The target was a bacterial protein containing a DUF507 domain, and the sequence used may cover only one domain of it. The site spanned several helices, a short strand and nearby loops.

Target sequence: MKIKPEQVDRLADQLWRAYRAKELIVLKADAAKVRAKIGEIVTRNFQEEEAIEEEARRMLASHAGEVKQAGEADPYKMFLLIKQKLAQKKGFVL

The starting binder was a 66-residue minibinder: GKKRRILINEDPAKELIKEGFIEIKDFEDEDYEEALEEASAGLFIAVRAVVNGEYEDVEEYEKAVQ

The two are predicted to dock like this:
Amino acid sequence: MKIKPEQVDRLADQLWRAYRAKELIVLKADAAKVRAKIGEIVTRNFQEEEAIEEEARRMLASHAGEVKQAGEADPYKMFLLIKQKLAQKKGFVL
Amino acid sequence: GKKRRILINEDPAKELIKEGFIEIKDFEDEDYEEALEEASAGLFIAVRAVVNGEYEDVEEYEKAVQ
Repeated sequence: MKIKPEQVDRLADQLWRAYRAKELIVLKADAAKVRAKIGEIVTRNFQEEEAIEEEARRMLASHAGEVKQAGEADPYKMFLLIKQKLAQKKGFVL
Repeated sequence: GKKRRILINEDPAKELIKEGFIEIKDFEDEDYEEALEEASAGLFIAVRAVVNGEYEDVEEYEKAVQ
């Protein structure tokens, strides 16, 4: 996993503080539960991104011979294109 | 480094509302919802940049992109 629990905690804490400071929301659950839920959402977001990247790497690797034979494709650019297409299939905004 | 790939994001504010953890402060119409979504998406992008080590905190990020 690319993101560590400490980073998730920091991100969730910053989101929590910003939501409260902007006064755009009203809590409908205990504050600790809301903060924990933010952490779950953040974790899932990074896990979903990593899953998409892993699938993109697999697709790129399974076509490595074709890419090298073409002699043109930058593997990193190809990875990004595949990742973008997979993300779009899942309805994520890039 | 500024070579960041587009991040795949889910808007945390939308899910929190959907599951009943928070509500949008009611100012009568959809303009408030739009403002929350923009603030939430922008904040999420900023915090991801901080987590990725590009900035020390969100305040630093916001200053750099003004």

Every structure and binding outcome here was computed, not measured. Each candidate added swaps to the working design, the best binder so far. Swapped residues always belonged to the binder, and the partners they touched to the target.

## Candidate 1

We began with two loop swaps, I6A and E10H. Ile6 had only grazed the target, and Glu10 had no lasting contact. Predicted affinity increased, and both were kept. His10 lay against target Arg44, Asn45 and Glu48, hydrogen-bonding to the last two, which may have outweighed the packing lost by binder Ile8.

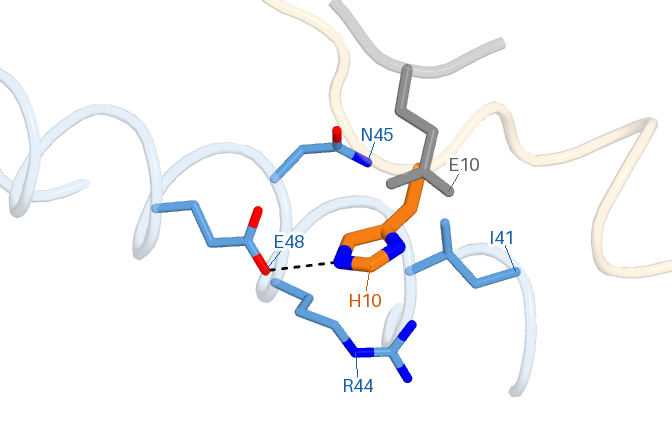
E10H is shown with target Arg44, Asn45 and Glu48, the old side chain gray, the new one orange and the target residues blue. Only one of the repeated predictions is pictured each time, with dashes for its possible hydrogen bonds; the text follows the consensus of the predictions, so the two can differ.

## Candidate 2

A35E and I45H changed two second-helix residues that lacked steady partners. Predicted binding was improved, and the pair joined the working design. Glu35 formed a salt bridge with target Lys22, plausibly contributing more than His45, which only brushed Leu94.

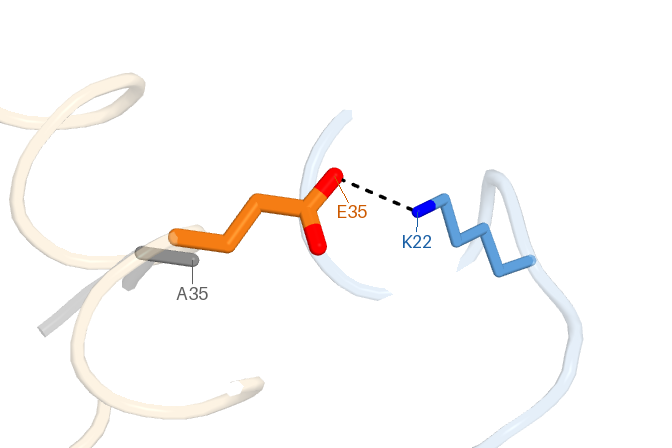
A35E is shown beside target Lys22.

## Candidate 3

On the same helix, L43K and V47L replaced a leucine touching target Gln14 and Leu15 and a valine touching Leu11. Predicted affinity was lower, so neither stayed. Leu47 added Gln7 and Phe46, but Lys43 lost Leu15 and binder His10 lost Arg44 and Glu48, perhaps a poor trade.

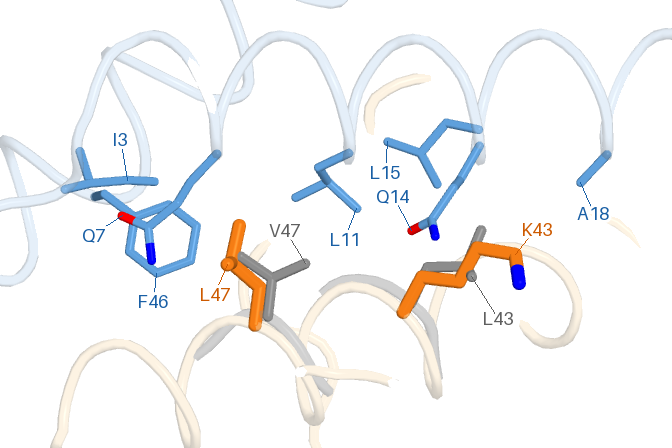
V47L and L43K appear with target Gln7, Leu11, Gln14, Leu15 and Phe46.

## Candidate 4

Next came L7K, F44I and V51K. Loop residue Leu7 had grazed target Val93; on the second helix, Phe44 had touched Leu11, Leu15, Val42, Asn45 and Phe46, and Val51 had touched Met1 and Ile3. The combination was predicted to be advantageous and became the working design. Ile44 retained only Phe46, but Lys51 hydrogen-bonded to Met1's backbone and formed salt bridges with Glu49 and Glu50. Lysine's greasy stem and charged tip probably suited this mixed patch.

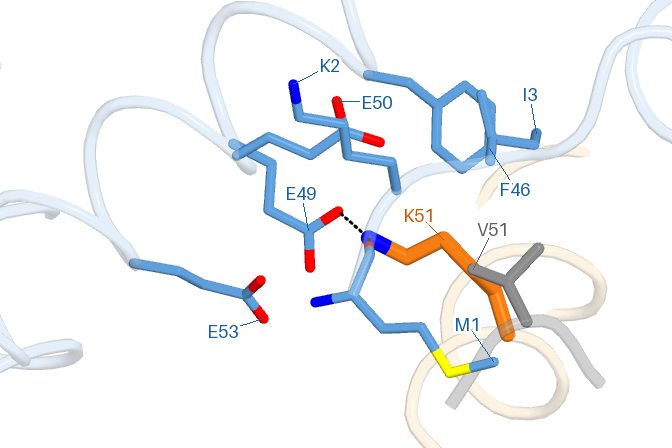
V51K is shown with target Met1, Ile3, Glu49 and Glu50.

## Candidate 5

L36F and K51F replaced a second-helix leucine resting on target Tyr19 and that salt-bridging lysine. Predicted affinity decreased sharply, and both were discarded. Phe36 added Leu24 and Ile25, while Phe51 touched only Ile3. The lost polar bonds were a likely cost.

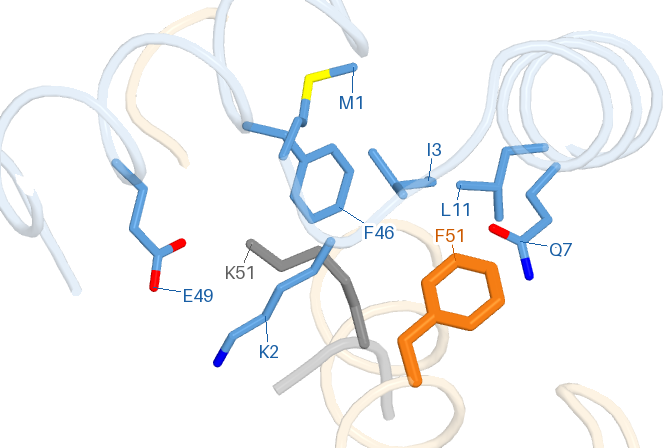
K51F appears with target Met1, Ile3, Phe46 and Glu49.

## Candidate 6

N9I and I44L altered a loop asparagine bonded to the backbone of target Gly91 and Val93, and the isoleucine on Phe46. Predicted binding was greatly reduced, so neither was kept. Both new residues gained packing, but isoleucine's side chain cannot donate hydrogen bonds, and losing Gly91 and Val93 may have mattered more.

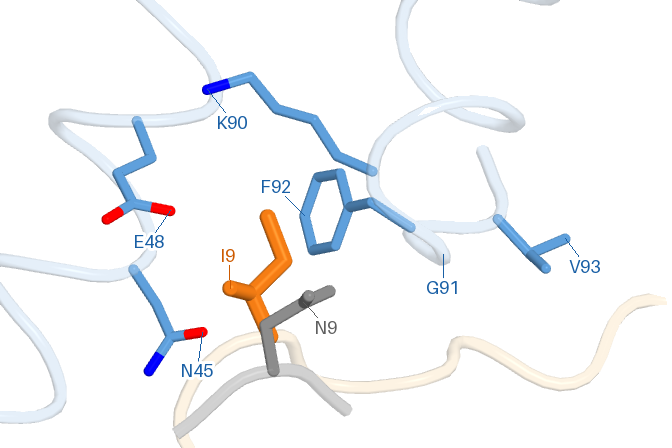
N9I is shown with target Asn45, Gly91, Phe92 and Val93.

## Candidate 7

F21Y changed a loop residue lying against target Val34 and Lys37, and L43F the leucine on Gln14 and Leu15. The pair was predicted to be very damaging and was dropped. Tyr21 added Lys33 and Ala29, while Phe43 touched Leu11, Leu15 and Val42. Binder Pro12 and Tyr32 both lost target Tyr19, suggesting that extra bulk disturbed the fit.

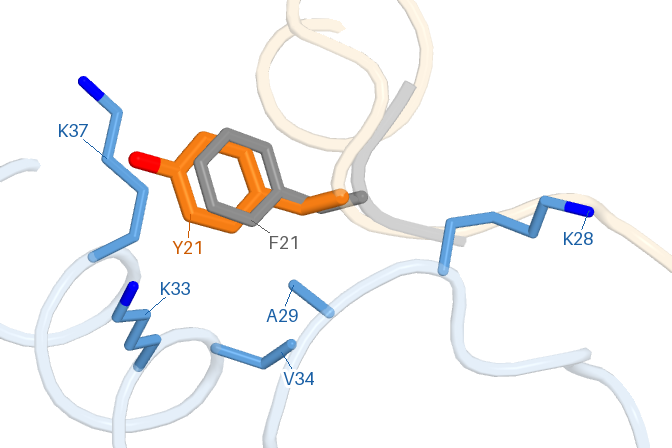
F21Y appears with target Ala29, Lys33, Val34 and Lys37.

## Candidate 8

K7Q, I24V and K25A came together. Lys7 and strand residue Ile24 had made only glancing contacts, whereas Lys25 had engaged target Glu23, Leu24 and Val26. Predicted affinity was much lower, and the working design stood. Ala25 held only Leu24, which possibly loosened the end of the strand pairing.

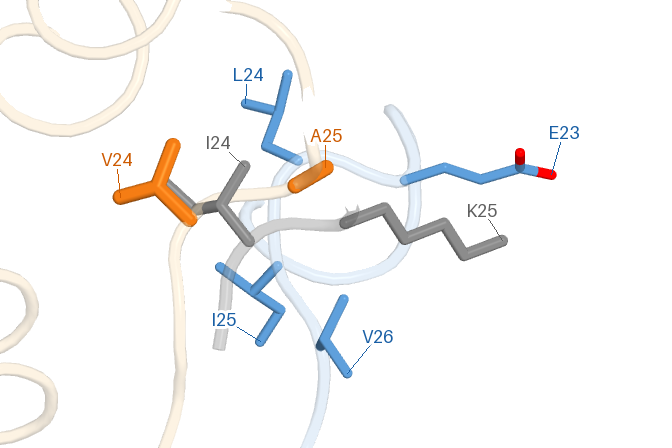
K25A and I24V are shown along target Glu23 to Val26.

## Candidate 9

E19D, E23K and K51E changed charged residues: first-helix Glu19 had paired with target Lys37, strand residue Glu23 had touched Val26 and Lys28, and Lys51 had bridged to Glu49 and Glu50. Predicted binding was reduced, and none stayed. Asp19 and Lys23 preserved their contacts, but Glu51 lost the bridges, presumably a poor match for acidic neighbors.

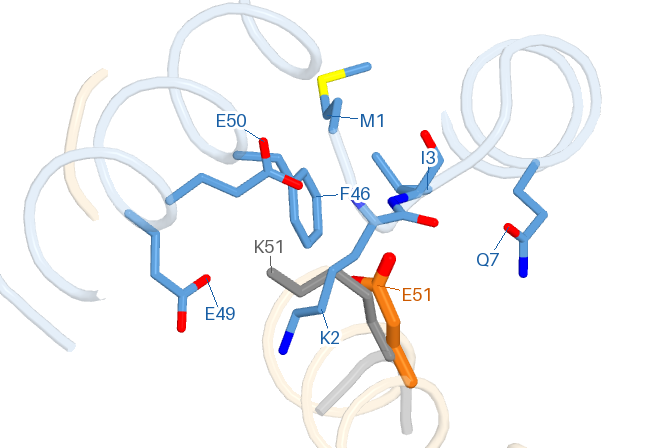
K51E appears with target Lys2, Ile3, Glu49 and Glu50.

## Candidate 10

P12R replaced a first-helix proline nestled against target Tyr19 and Ile41, and K25M the lysine beside Leu24 and Val26. Predicted affinity decreased steeply, and both were rejected. The binder could not be placed reliably, so contacts offered no explanation.

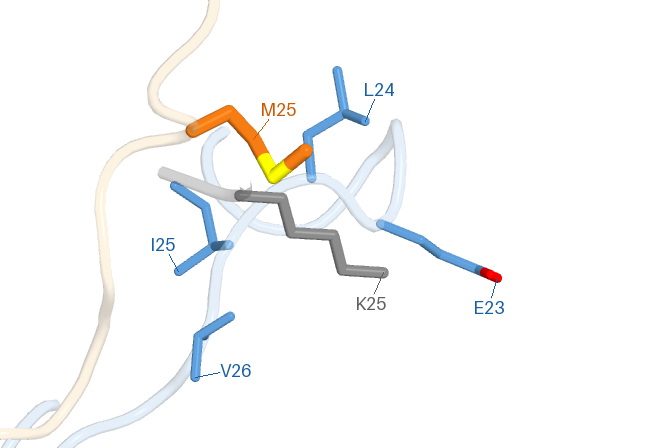
K25M, with the variant laid onto the earlier design's pose, is shown beside target Glu23 to Val26.

## Candidate 11

With H10F and E19W, large hydrophobic rings replaced the partners of target Arg44, Glu48 and Lys37. Predicted binding was strongly reduced, and neither was retained. Phe10 moved to Val42 and Asn45, Trp19 found no stable partner, and binder Asn9 lost hydrogen bonds. These positions seemed to need polar groups.

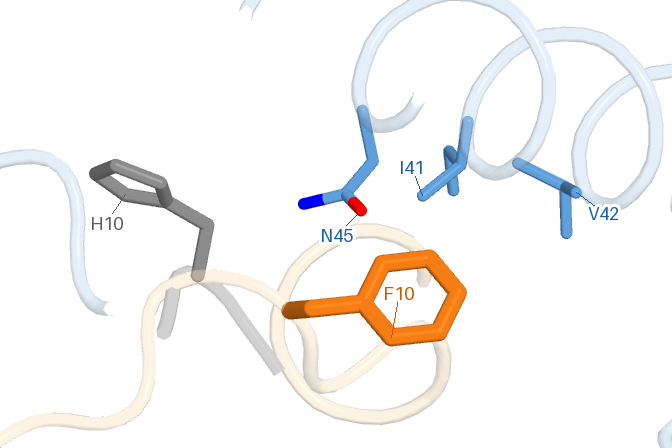
H10F, with the old binder laid onto the new pose, appears with target Ile41, Val42 and Asn45.

## Candidate 12

L36I and K51T revisited the leucine on target Tyr19 and the lysine bridging to Glu49 and Glu50. Predicted affinity was far lower, so both were set aside. Ile36 added Leu24, and Thr51 hydrogen-bonded to Glu49, probably a poor substitute for lysine's reach and charge.

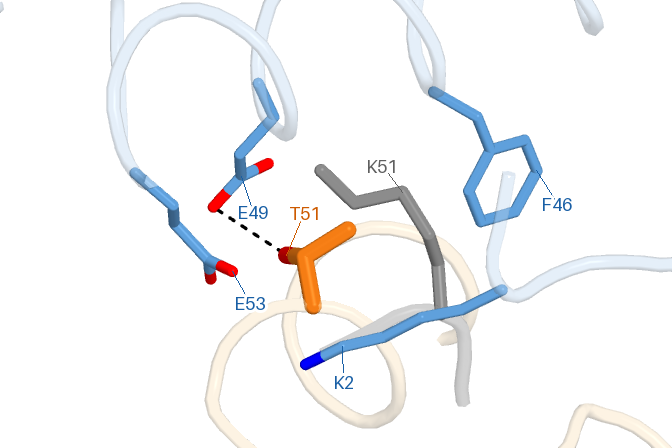
K51T, with the old binder laid onto the new pose, is shown with target Lys2, Phe46 and Glu49.

## Candidate 13

L43K and V47L returned, with Leu43 touching target Gln14 and Leu15, and Val47 touching Leu11 and Phe46. This time predicted affinity was higher, and both were kept. Lys43 lay along Leu11 and Leu15, while Leu47 added Ile3 and Gln7. Since their first outing, the working design had gained L7K, F44I and V51K, and perhaps the smaller Ile44 left them room.

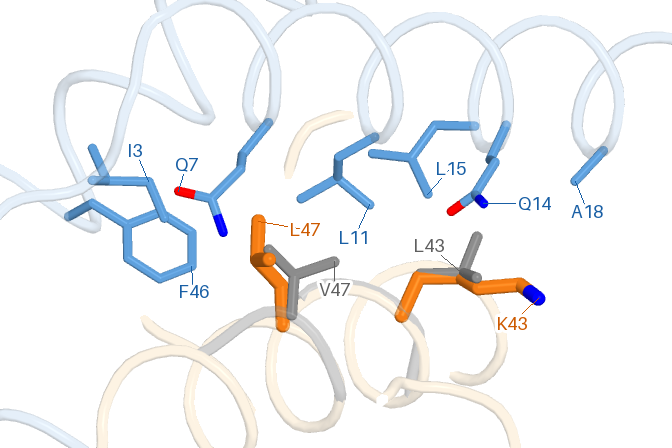
V47L and L43K appear with target Ile3, Gln7, Leu11, Leu15 and Phe46.

## Candidate 14

L16V and F21I shrank two residues sharing target Val34 and Lys37; first-helix Leu16 had also reached Tyr19 and Ile38. They were predicted to be highly damaging and were dropped. Ile21 kept its partners, but Val16 touched only Lys37, likely leaving the hydrophobic patch underfilled.

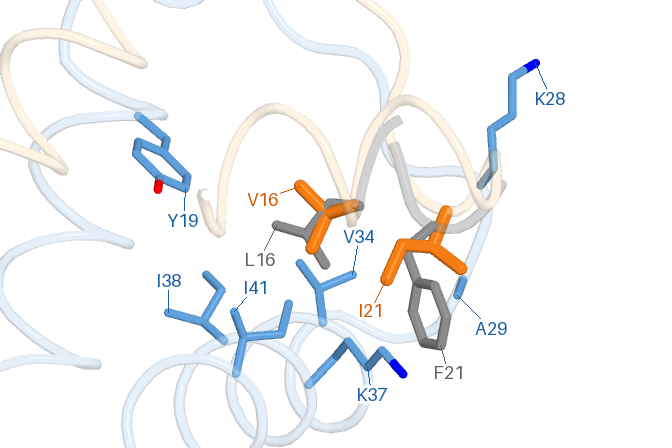
F21I and L16V are shown with target Tyr19, Val34, Lys37 and Ile38.

## Candidate 15

K7I, A13P and F21Y changed the lysine grazing target Val93, a first-helix alanine bonded through its backbone to Tyr19, and the ring on Val34 and Lys37. Predicted affinity decreased, and none was adopted. Ile7 remained marginal and Tyr21 added Lys33. Pro13, lacking an amide hydrogen, lost the Tyr19 bond, a possible cause.

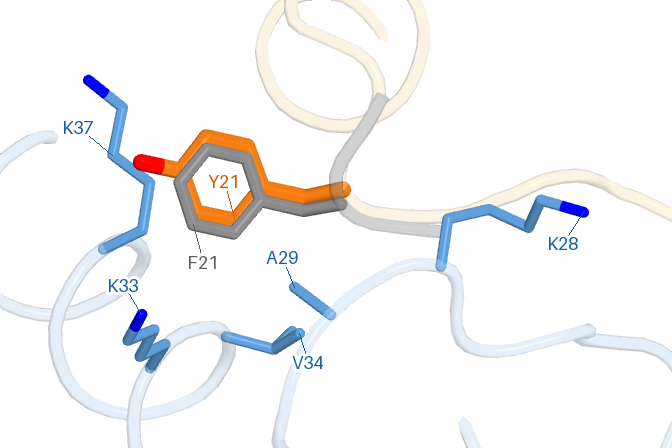
F21Y appears beside target Lys28, Lys33, Val34 and Lys37.

## Candidate 16

P12V, L47V and K51A replaced the proline on target Ile41, the leucine against Leu11 and Phe46, and the lysine now bridging to Glu49 and Glu53. Predicted binding was severely reduced, and all were discarded. The modelled complex was too uncertain to show why.

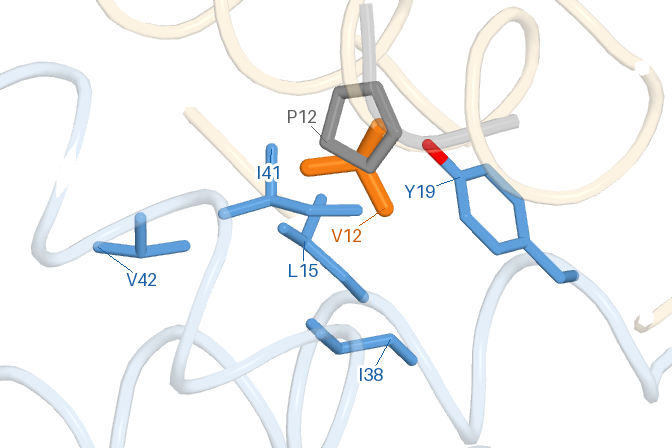
P12V is shown with target Tyr19, Ile38 and Ile41.

## Candidate 17

H10R, F21Y and K51I altered residues touching, respectively, target Arg44 and Glu48, Val34 and Lys37, and Glu49 and Glu53. Predicted affinity was much lower, leaving the working design in place. Arg10 paired with Glu48 and Tyr21 kept its contacts, but Ile51 offered only packing, again suggesting that lysine's polar bonds mattered.

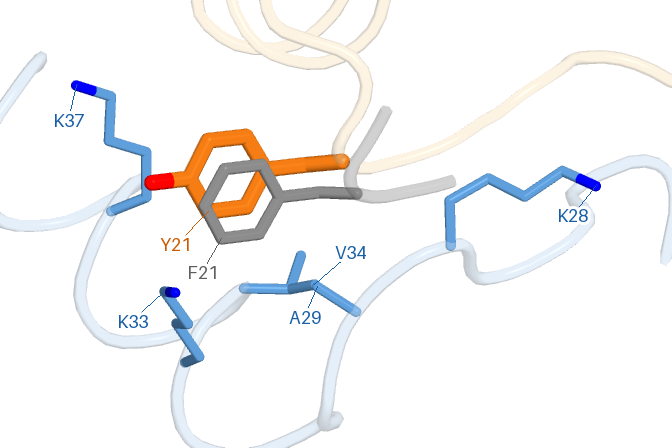
F21Y appears with target Lys28, Val34 and Lys37.

## What the target wanted

The best design was candidate 13, with far higher predicted affinity than the start. It carried I6A, L7K, E10H, A35E, L43K, F44I, I45H, V47L and V51K.

Final sequence: GKKRRAKINHDPAKELIKEGFIEIKDFEDEDYEEELEEASAGKIHALRAVKNGEYEDVEEYEKAVQ

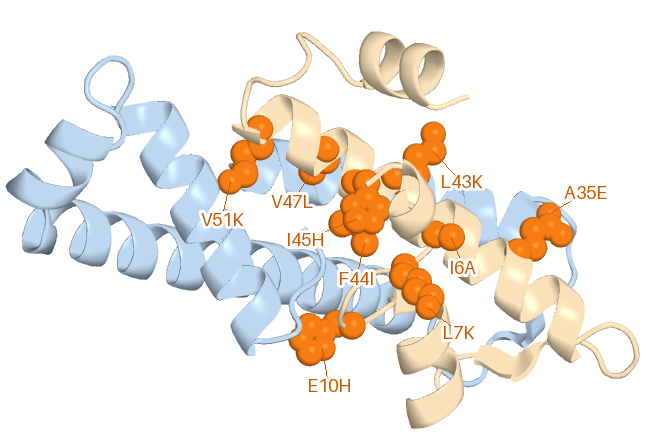
The final complex is shown with the target pale blue, the binder pale orange and side chains that differ from the start as orange spheres.

Because swaps always came in groups, the lessons for single positions remained inferences. In the binder's early loop and first helix, the predictions favored hydrogen-bonding Asn9 and His10, compact Pro12, a free backbone amide at 13 and an acid at 19 facing target Lys37. Hydrophobic Leu16 and Phe21 covered the patch around target Val34, while the backbone of binder residues 21, 23 and 25 paired with the target's strand and flanking loops.

On the second helix, they favored Glu35 opposite target Lys22, the long stem of Lys43 with Ile44 and Leu47 over target Leu11, Leu15 and Phe46, and Lys51 facing the acids around target Glu49. They disfavored every candidate that replaced Lys51, Lys25 or Pro12, made positions 9 or 10 hydrophobic, shortened Leu16 or put tyrosine at 21. Extra packing repeatedly failed to rescue predicted binding when polar bonds were lost.